A START domain protein from *Haloquadratum walsbyi* is the target here; such domains are best known for holding lipids in a greasy cavity.

Target sequence: MTTNPAFEHTPDGRKIVVGRELSVGRDIAWNLLRNTQQWTEWGPSVRAVECNQQFIDIDTTGRVQTVGGLWLPFEITSCLSYRWHWRVMKLPATGHRVDQPSTGSPREGCRVIFELPILAAWYIPVCSRALDRIESILL

The starting design was a 72-residue helical minibinder.

Starting design sequence: DDDDDDDEDEEEYRYIEYYINEFMKTVKNKKARKFLKKMLKLARKYIGNWEKAEEKLMKLYFKVAILLAKDN

A model of the two together, with the target as the first chain:
């Protein structure tokens, strides 16, 4: 249920990872995370999204609105192999990935993971809430 | 009021405290360290109400990130 944060090495350096095992197929979770129209449903920090593409890919750009009403530009800096990462306000931000489940088939399970810069450790509770929402959406 | 069942919120704060303190060991810039300490104060003040602190913490994040980019 509650997932303990841990350090992990990623393609974008050493990060704090916050993850959760879900009883939902890997591709289903991946499509949820890439779908900009659903970011407001699971992203507690996202009030609105402006983006030309429903599903992100590398170099996709747009704007996200914070809870406080500020619009922040974003750019997707990687999006492949069940992992995407972005810059917000031109600063490296979160990584998002869907790993195979620790046990069983990726058709029936997965592990959804947020990767945080260490400086953004204060975002751990937000990631936990996002994981709660993702789990609720996909049940 | 101290009898509230806040154990998960307190645990989340302890994670934040741990990681920020680990990061601070590598930071020499005094202004950046001051902002990092302010992050901890805000996170502690808003235990269980991270939504209310989020925008302030994000602003501090940007301030520190800019300072460290200039130093490095």
């Amino acid at each position: 249920m509650t997932t303990n944060p841990a350090f992990e090495h990623t393609p974008d350096g050493r990060k704090i990872v916050v993850g959760r095992e879900l009883s939902v197929g890997r591709d289903i979770a991946w499509n949820l995370l890439r779908n900009t129209q659903q970011w407001t449903e699971w992203g507690p920090s996202v009030r609105a999204v402006e983006c030309n593409q429903q599903f992100i890919d590398i170099d996709t750009t747009g704007r996200v609105q914070t809870v406080g009403g500020l619009w922040l530009p974003f750019e997707i800096t990687s999006c492949l192999s069940y992992r995407w990462h972005w810059r917000v306000m031109k600063l490296p931000a979160t990584g998002h990935r869907v790993d195979q489940p620790s046990t069983g088939s990726p058709r029936e399970g997965c592990r959804v993971i947020f990767e945080l810069p260490i400086l953004a450790a204060w975002y751990i509770p937000v990631c936990s809430r996002a994981l709660d929402r993702i789990e609720s959406i996909l049940l | 009021d101290d009898d509230d069942d806040d154990d998960e919120d307190e645990e989340e704060y302890r994670y934040i405290e741990y990681y920020i303190n680990e990061f601070m060991k590598t930071v020499k810039n005094k202004k950046a360290r001051k902002f990092l300490k302010k992050m901890l104060k805000l996170a502690r003040k808003y235990i269980g109400n991270w939504e209310k602190a989020e925008e302030k913490l994000m602003k501090l994040y940007f301030k520190v990130a800019i300072l460290l980019a200039k130093d490095n």

It sat on the target mainly through helices 1 and 3. On helix 1, Y15 and Y19 reached the target's N-terminal stretch (N4 to F7), while I16 and I20 lay against A121 and its neighbors. On helix 3, W50 touched P125, E51 formed a salt bridge with R129, E54 and E55 hydrogen-bonded to S45 and T66, and L57, M58, Y61 and F62 covered a greasy surface including W122, M89 and L91.

All structures and outcomes below were computed by a structure prediction model, and real binding may differ. Each design was built from the incumbent, the best-ranked design at that point, and was compared with it.

## Design 1: Y19L/M39F

Y19, on helix 1, hydrogen-bonded to the backbone of the target's P5 and A6 and packed against P5, F7, I16, A121 and I124. M39, on helix 2, made only marginal contact with L119 and W122. The double mutant was strongly disfavored by the calculation, and the incumbent stayed. Neither new side chain was placed with confidence. Leucine has no hydroxyl to replace tyrosine's hydrogen bonds, a likely handicap, though M39F may have contributed.

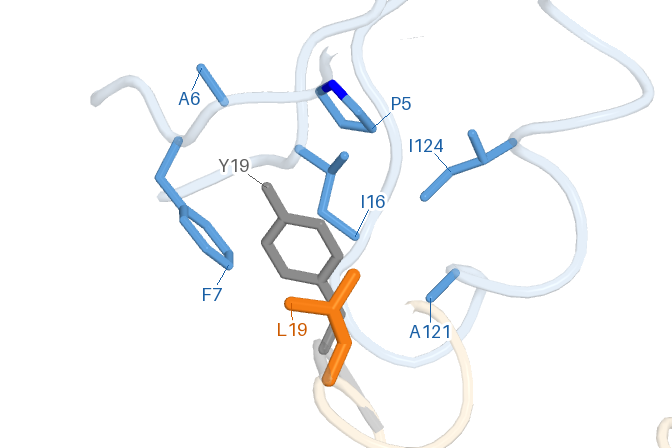
Y19L on the binder, with the old side chain in gray, the new one in orange and target residues P5, A6, F7, I16, A121 and I124 in blue. Each close-up shows one of several predicted models, with close polar atoms joined by dashes; some don't hold up in repeat predictions, and the text doesn't count them.

## Design 2: I16E/I20K

Both isoleucines are on helix 1. I16 packed against A121, W122 and P125, and I20 against A121. Predicted binding was greatly reduced by the pair, so the incumbent was kept. The model gave no reliable placement for E16 or K20. Charged side chains probably paid a price for facing this largely greasy surface, but the two mutations cannot be separated.

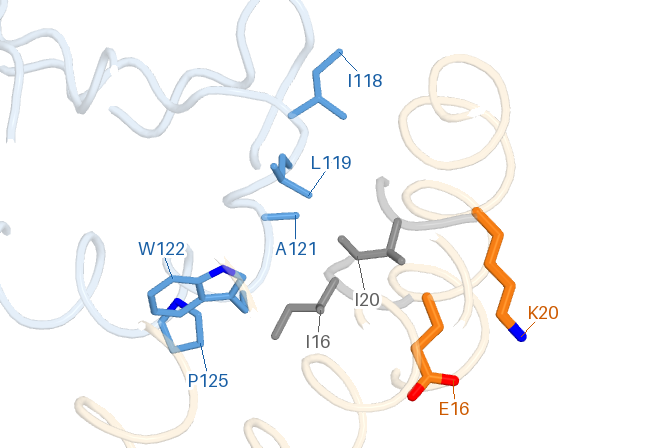
I16E and I20K laid onto the incumbent's pose, with target residues I118, L119, A121, W122 and P125.

## Design 3: F62H

F62, on helix 3, filled a greasy site formed by the target's M89 and L91. The single mutation to histidine scored far below the incumbent, which was retained. H62 had no trustworthy position in the model. Histidine keeps an aromatic ring but is smaller and more polar, which may suit a methionine and a leucine poorly.

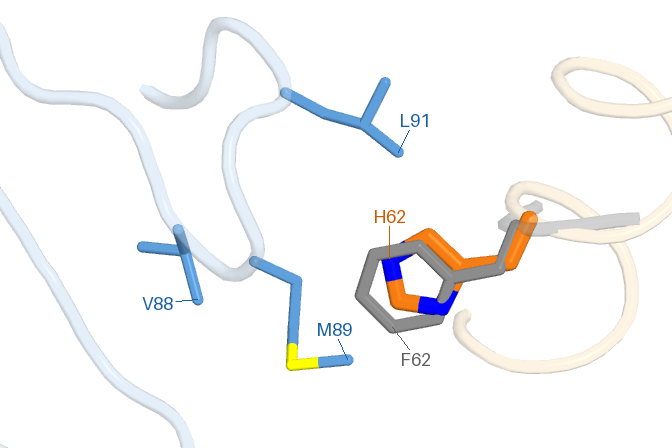
F62H laid onto the incumbent's pose, with target residues V88, M89 and L91.

## Design 4: Y15Q/I16L

Y15 hydrogen-bonded to N4 and lay against P5; its neighbor I16 touched A121, W122 and P125. Together the mutations were inferior by the score, a plain loss rather than a large one, and the incumbent stood. The predicted pose was too uncertain to say what Q15 or L16 touched. Glutamine lacks the aromatic ring that Y15 offered P5, one possible cause, but the share due to I16L is unknown.

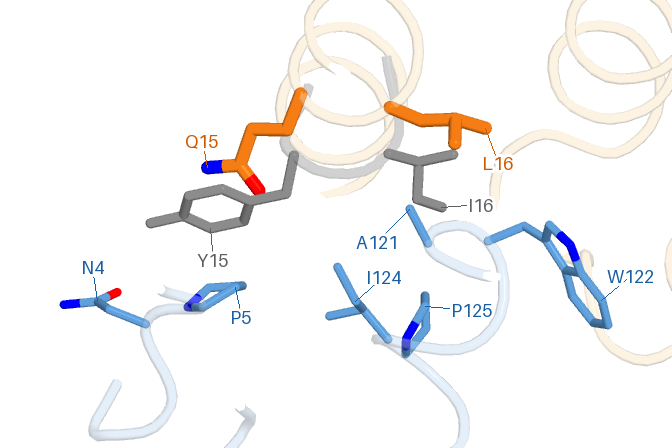
Y15Q and I16L, with target residues N4, P5, A121, W122, I124 and P125.

## Design 5: Y19M

This mutation changed Y19 alone, with its hydrogen bonds to the backbone of P5 and A6 and its packing against P5, F7, I16, A121 and I124. Predicted binding was much weaker, and the incumbent was unchanged. M19 could not be placed confidently. Methionine is long and greasy but has no hydroxyl, so greasiness alone was probably not enough here.

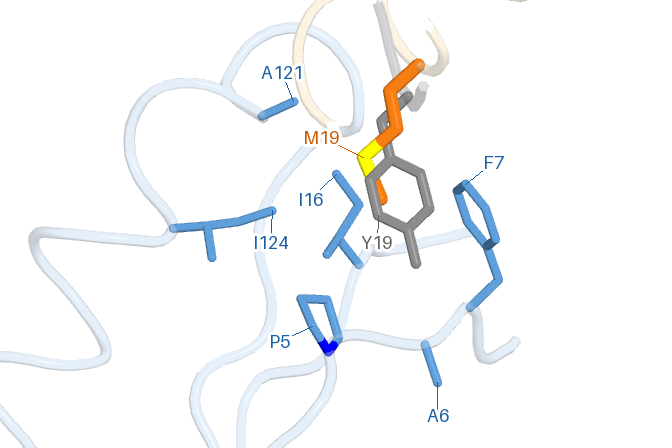
Y19M, with target residues P5, A6, F7, I16, A121 and I124.

## Design 6: E55D

E55, on helix 3, hydrogen-bonded to T66 and to the backbone of G68, and packed against L70. Shortening it to aspartate left predicted binding about the same, and the incumbent was not replaced. D55 kept T66 and L70 but not the bond to G68. Nearby, W50 moved from P125 to P44, S45 and V67, and Y61 no longer touched W122. Aspartate carries the same charge, which may be why the swap was tolerated.

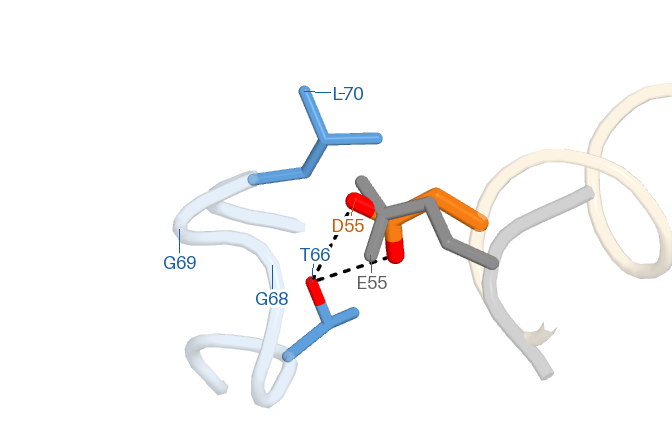
E55D, with target residues T66, G68, G69 and L70.

## Design 7: Y15F/W50G

Y15 held N4 by a hydrogen bond and packed against P5, while W50, at the start of helix 3's contact surface, covered P125. The pair scored below the incumbent, which was kept. F15 still packed against P5 but made no hydrogen bond to N4, and G50 had no lasting contact with the target. Phenylalanine lacks the hydroxyl and glycine has no side chain to offer, so either change could have cost binding in the model.

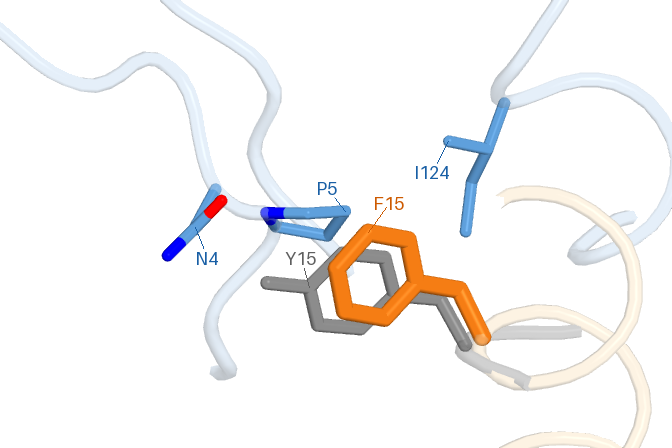
Y15F, with target residues N4, P5 and I124.

## Design 8: E12S/Y19Q

E12, near the start of the helix 1 contacts, packed against P125. Y19 again supplied hydrogen bonds to the backbone of P5 and A6 and broad packing around F7, I16, A121 and I124. The double mutant was far inferior by the score, leaving the incumbent in place. Neither S12 nor Q19 had a dependable pose. Glutamine can hydrogen-bond but has no aromatic ring, a plausible weakness at position 19; the effect of E12S remains unresolved.

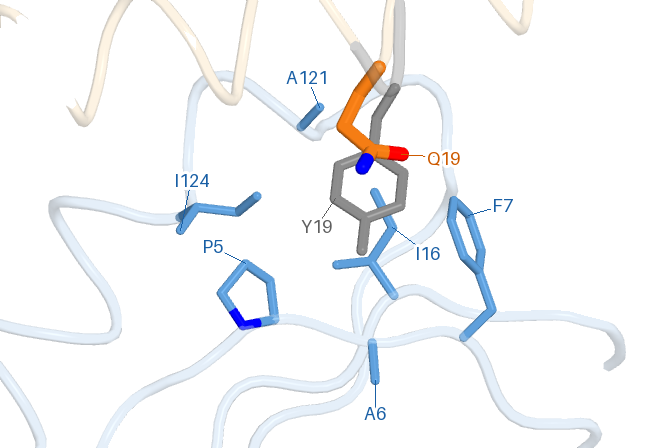
Y19Q, with target residues P5, A6, F7, I16, A121 and I124.

## Design 9: F23G

F23, toward the end of helix 1's contact surface, packed against I118 and L119. Replacing it with glycine was strongly favored by the calculation, and F23G became the incumbent. G23 itself had little more than a glancing contact with the same two residues. Y18 now met F7, Y19 added A6 and I20 added L119, while V64 left L119. Removing a bulky ring may have let its neighbors settle closer, but these modest shifts do not fully explain so large a gain.

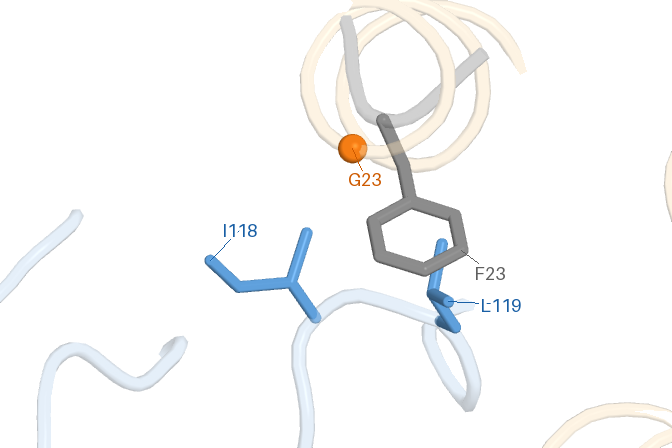
F23G, with target residues I118 and L119.

## Design 10: E55D

The same mutation was now made alongside G23. In this incumbent, E55 hydrogen-bonded to T66 and to the backbone of G68. Predicted binding was essentially unchanged, and the incumbent was retained. D55 kept both hydrogen bonds, although Y19 lost A6 and Y61 lost W122. Conserving the negative charge probably conserved the polar contacts.

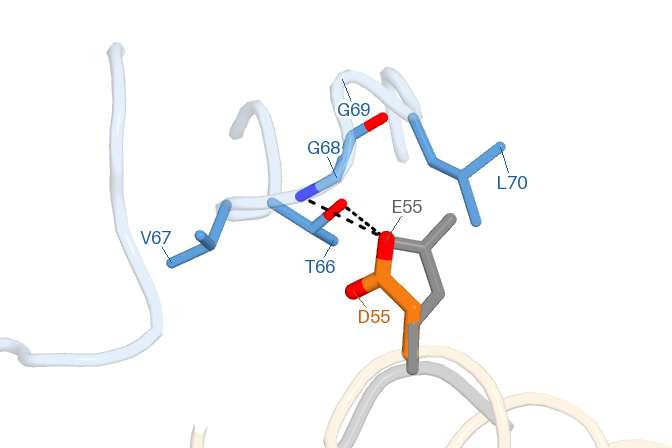
E55D in the F23G background, with target residues T66, V67, G68, G69 and L70.

## Design 11: L36F/E55D

L36, on helix 2, packed against L119, and E55 made its hydrogen bonds to T66 and the backbone of G68. The combination scored far below the incumbent, which stayed. F36 still touched L119, but D55 had lost its steady contacts, I20 had left L119 and M58 had left L72. Since E55D alone was neutral in this same background, the harm points to L36F or to the pairing; the larger ring may have disturbed the fit.

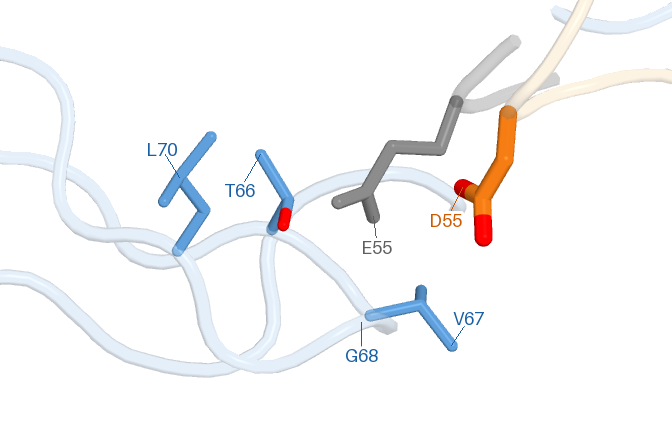
E55D from the L36F/E55D design, with target residues T66, V67, G68 and L70.

## Design 12: Y19W/E55K

Y19 held the backbone of P5 and A6 and packed from P5 to I124; E55 bonded to T66 and the backbone of G68. This pair was heavily disfavored by the calculation, and the incumbent remained. W19 kept F7, I16 and A121 and reached I118, but lost both backbone hydrogen bonds. K55 only packed against G68. Tryptophan keeps the aromaticity without the hydroxyl, and lysine reverses the charge, so both changes plausibly hurt.

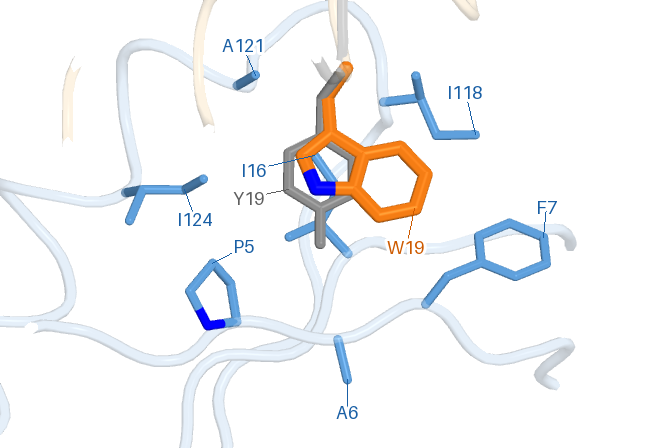
Y19W, with target residues P5, A6, F7, I16, I118, A121 and I124.

## Design 13: M58W/Y61I

On helix 3, M58 packed against T66, L72 and W122. Y61 hydrogen-bonded to the backbone of P92 and covered P117, L119, A120 and W122. Predicted binding fell sharply with both mutations, and the incumbent was kept. W58 touched W122 and Y123 but not T66 or L72; I61 kept only A120 and W122. E55 also lost its hydrogen bonds. Isoleucine cannot supply the hydrogen bond to P92, a likely part of the loss, though M58W was not tested apart.

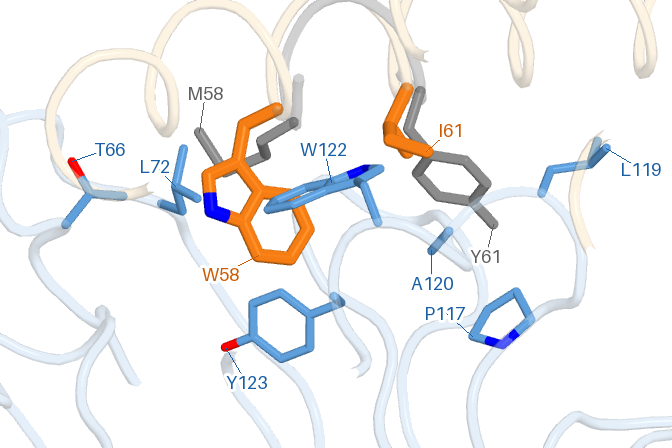
M58W and Y61I, with target residues T66, L72, P117, L119, A120, W122 and Y123.

## Design 14: E54K/I66T

E54 hydrogen-bonded to and packed against S45, and I66, farther along helix 3, packed against L91. The double mutant was far inferior by the score, so the incumbent stood. The model was unsure where K54 and T66 of the binder belonged. Threonine is smaller and more polar than isoleucine, perhaps a poorer partner for L91, but how much E54K contributed is unclear.

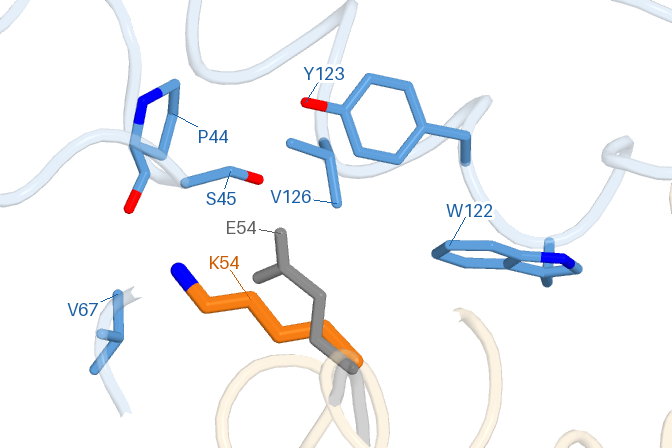
E54K laid onto the incumbent's pose, with target residues P44, S45, V67, W122, Y123 and V126.

## Design 15: A65N

A65, on helix 3, made a small contact with L91. Asparagine there scored about level with the incumbent, which was not replaced. N65 still touched L91, while E55 lost its hydrogen bond to the backbone of G68. The retained contact suggests that this spot tolerates a modest polar side chain.

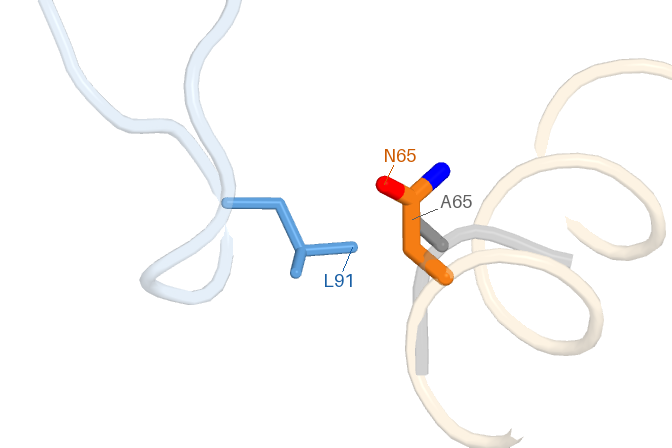
A65N, with target residue L91.

## Design 16: E11R/E12H

E11 had no steady contact with the target, and E12, beside it on helix 1, packed against P125. The pair was favored by the calculation, and both mutations were carried forward with F23G in a new incumbent. R11 still made no steady contact, H12 stayed against P125, and Y19 lost A6. The contacts do not explain the gain. Removing negative charge from a very acidic helix may have helped, but neither mutation can be credited alone.

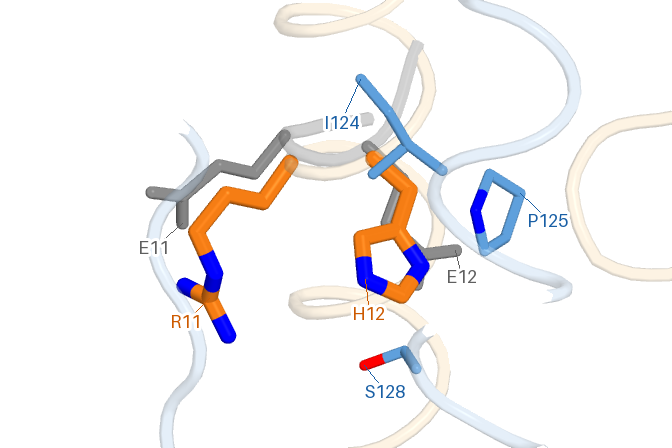
E11R and E12H, with target residues I124, P125 and S128.

## Design 17: E54I/E55D

E54 hydrogen-bonded to S45 and packed against it, and E55 hydrogen-bonded to T66. Predicted binding was improved, and this design became the incumbent. I54 gave up the hydrogen bond but packed against S45 and W122. D55 kept T66, touched G68 and L70, and hydrogen-bonded to the backbone of L70. W50 gained P44, S45 and V126, while M58 lost L72. A greasy side chain beside W122 is a plausible benefit. E55D was neutral alone in earlier backgrounds, which hints at E54I or the pairing.

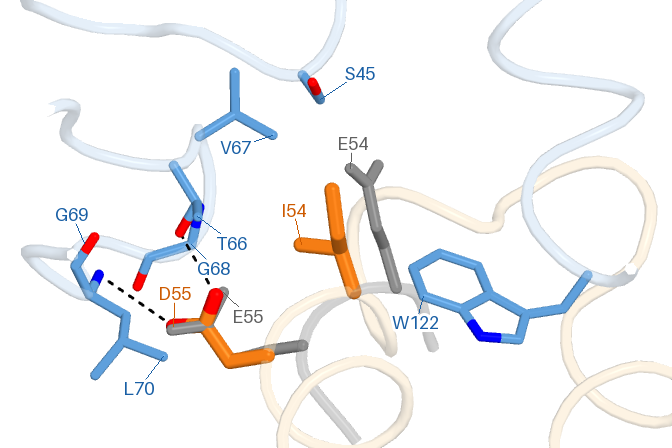
E54I and E55D, with target residues S45, T66, V67, G68, G69, L70 and W122.

## The best design

Design 17 was the best overall, carrying E11R, E12H, F23G, E54I and E55D. It scored far above the starting design, with a confidently predicted interface.

Final design sequence: DDDDDDDEDERHYRYIEYYINEGMKTVKNKKARKFLKKMLKLARKYIGNWEKAIDKLMKLYFKVAILLAKDN

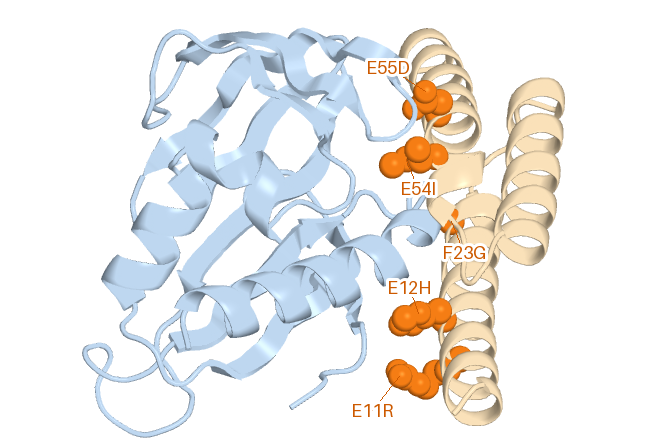
The whole final complex, with the target in pale blue, the binder in pale orange and the side chains that differ from the start as orange spheres.

## What this target wants from a binder

The predictions most clearly favored tyrosine at position 19, where it combines an aromatic ring with hydrogen bonds to the backbone of P5 and A6. Leucine, methionine, glutamine and tryptophan all fared far worse, although only methionine was tested alone. Y15 appears useful against N4 and P5, and Y61 against P92 and the L119 region, but both were changed only alongside other residues.

Greasy side chains suited positions 16 and 20, near A121, and position 62, near M89 and L91. Charge at 16 and 20 together, or histidine at 62, was best avoided. Leucine at 36 and isoleucine at 66 also seem worth keeping, with less certainty. Position 65 accepted asparagine as readily as alanine.

At position 55 a short acidic side chain served T66 and the G68 to L70 stretch; lysine appeared only in a failing pair. Position 54 did well with isoleucine near W122, within a pair. W50 seems worth keeping for its broad contacts, though its loss was never isolated. Bulk at position 23 was better removed, and less acidity at positions 11 and 12 was favored as a pair, for reasons the contacts do not show.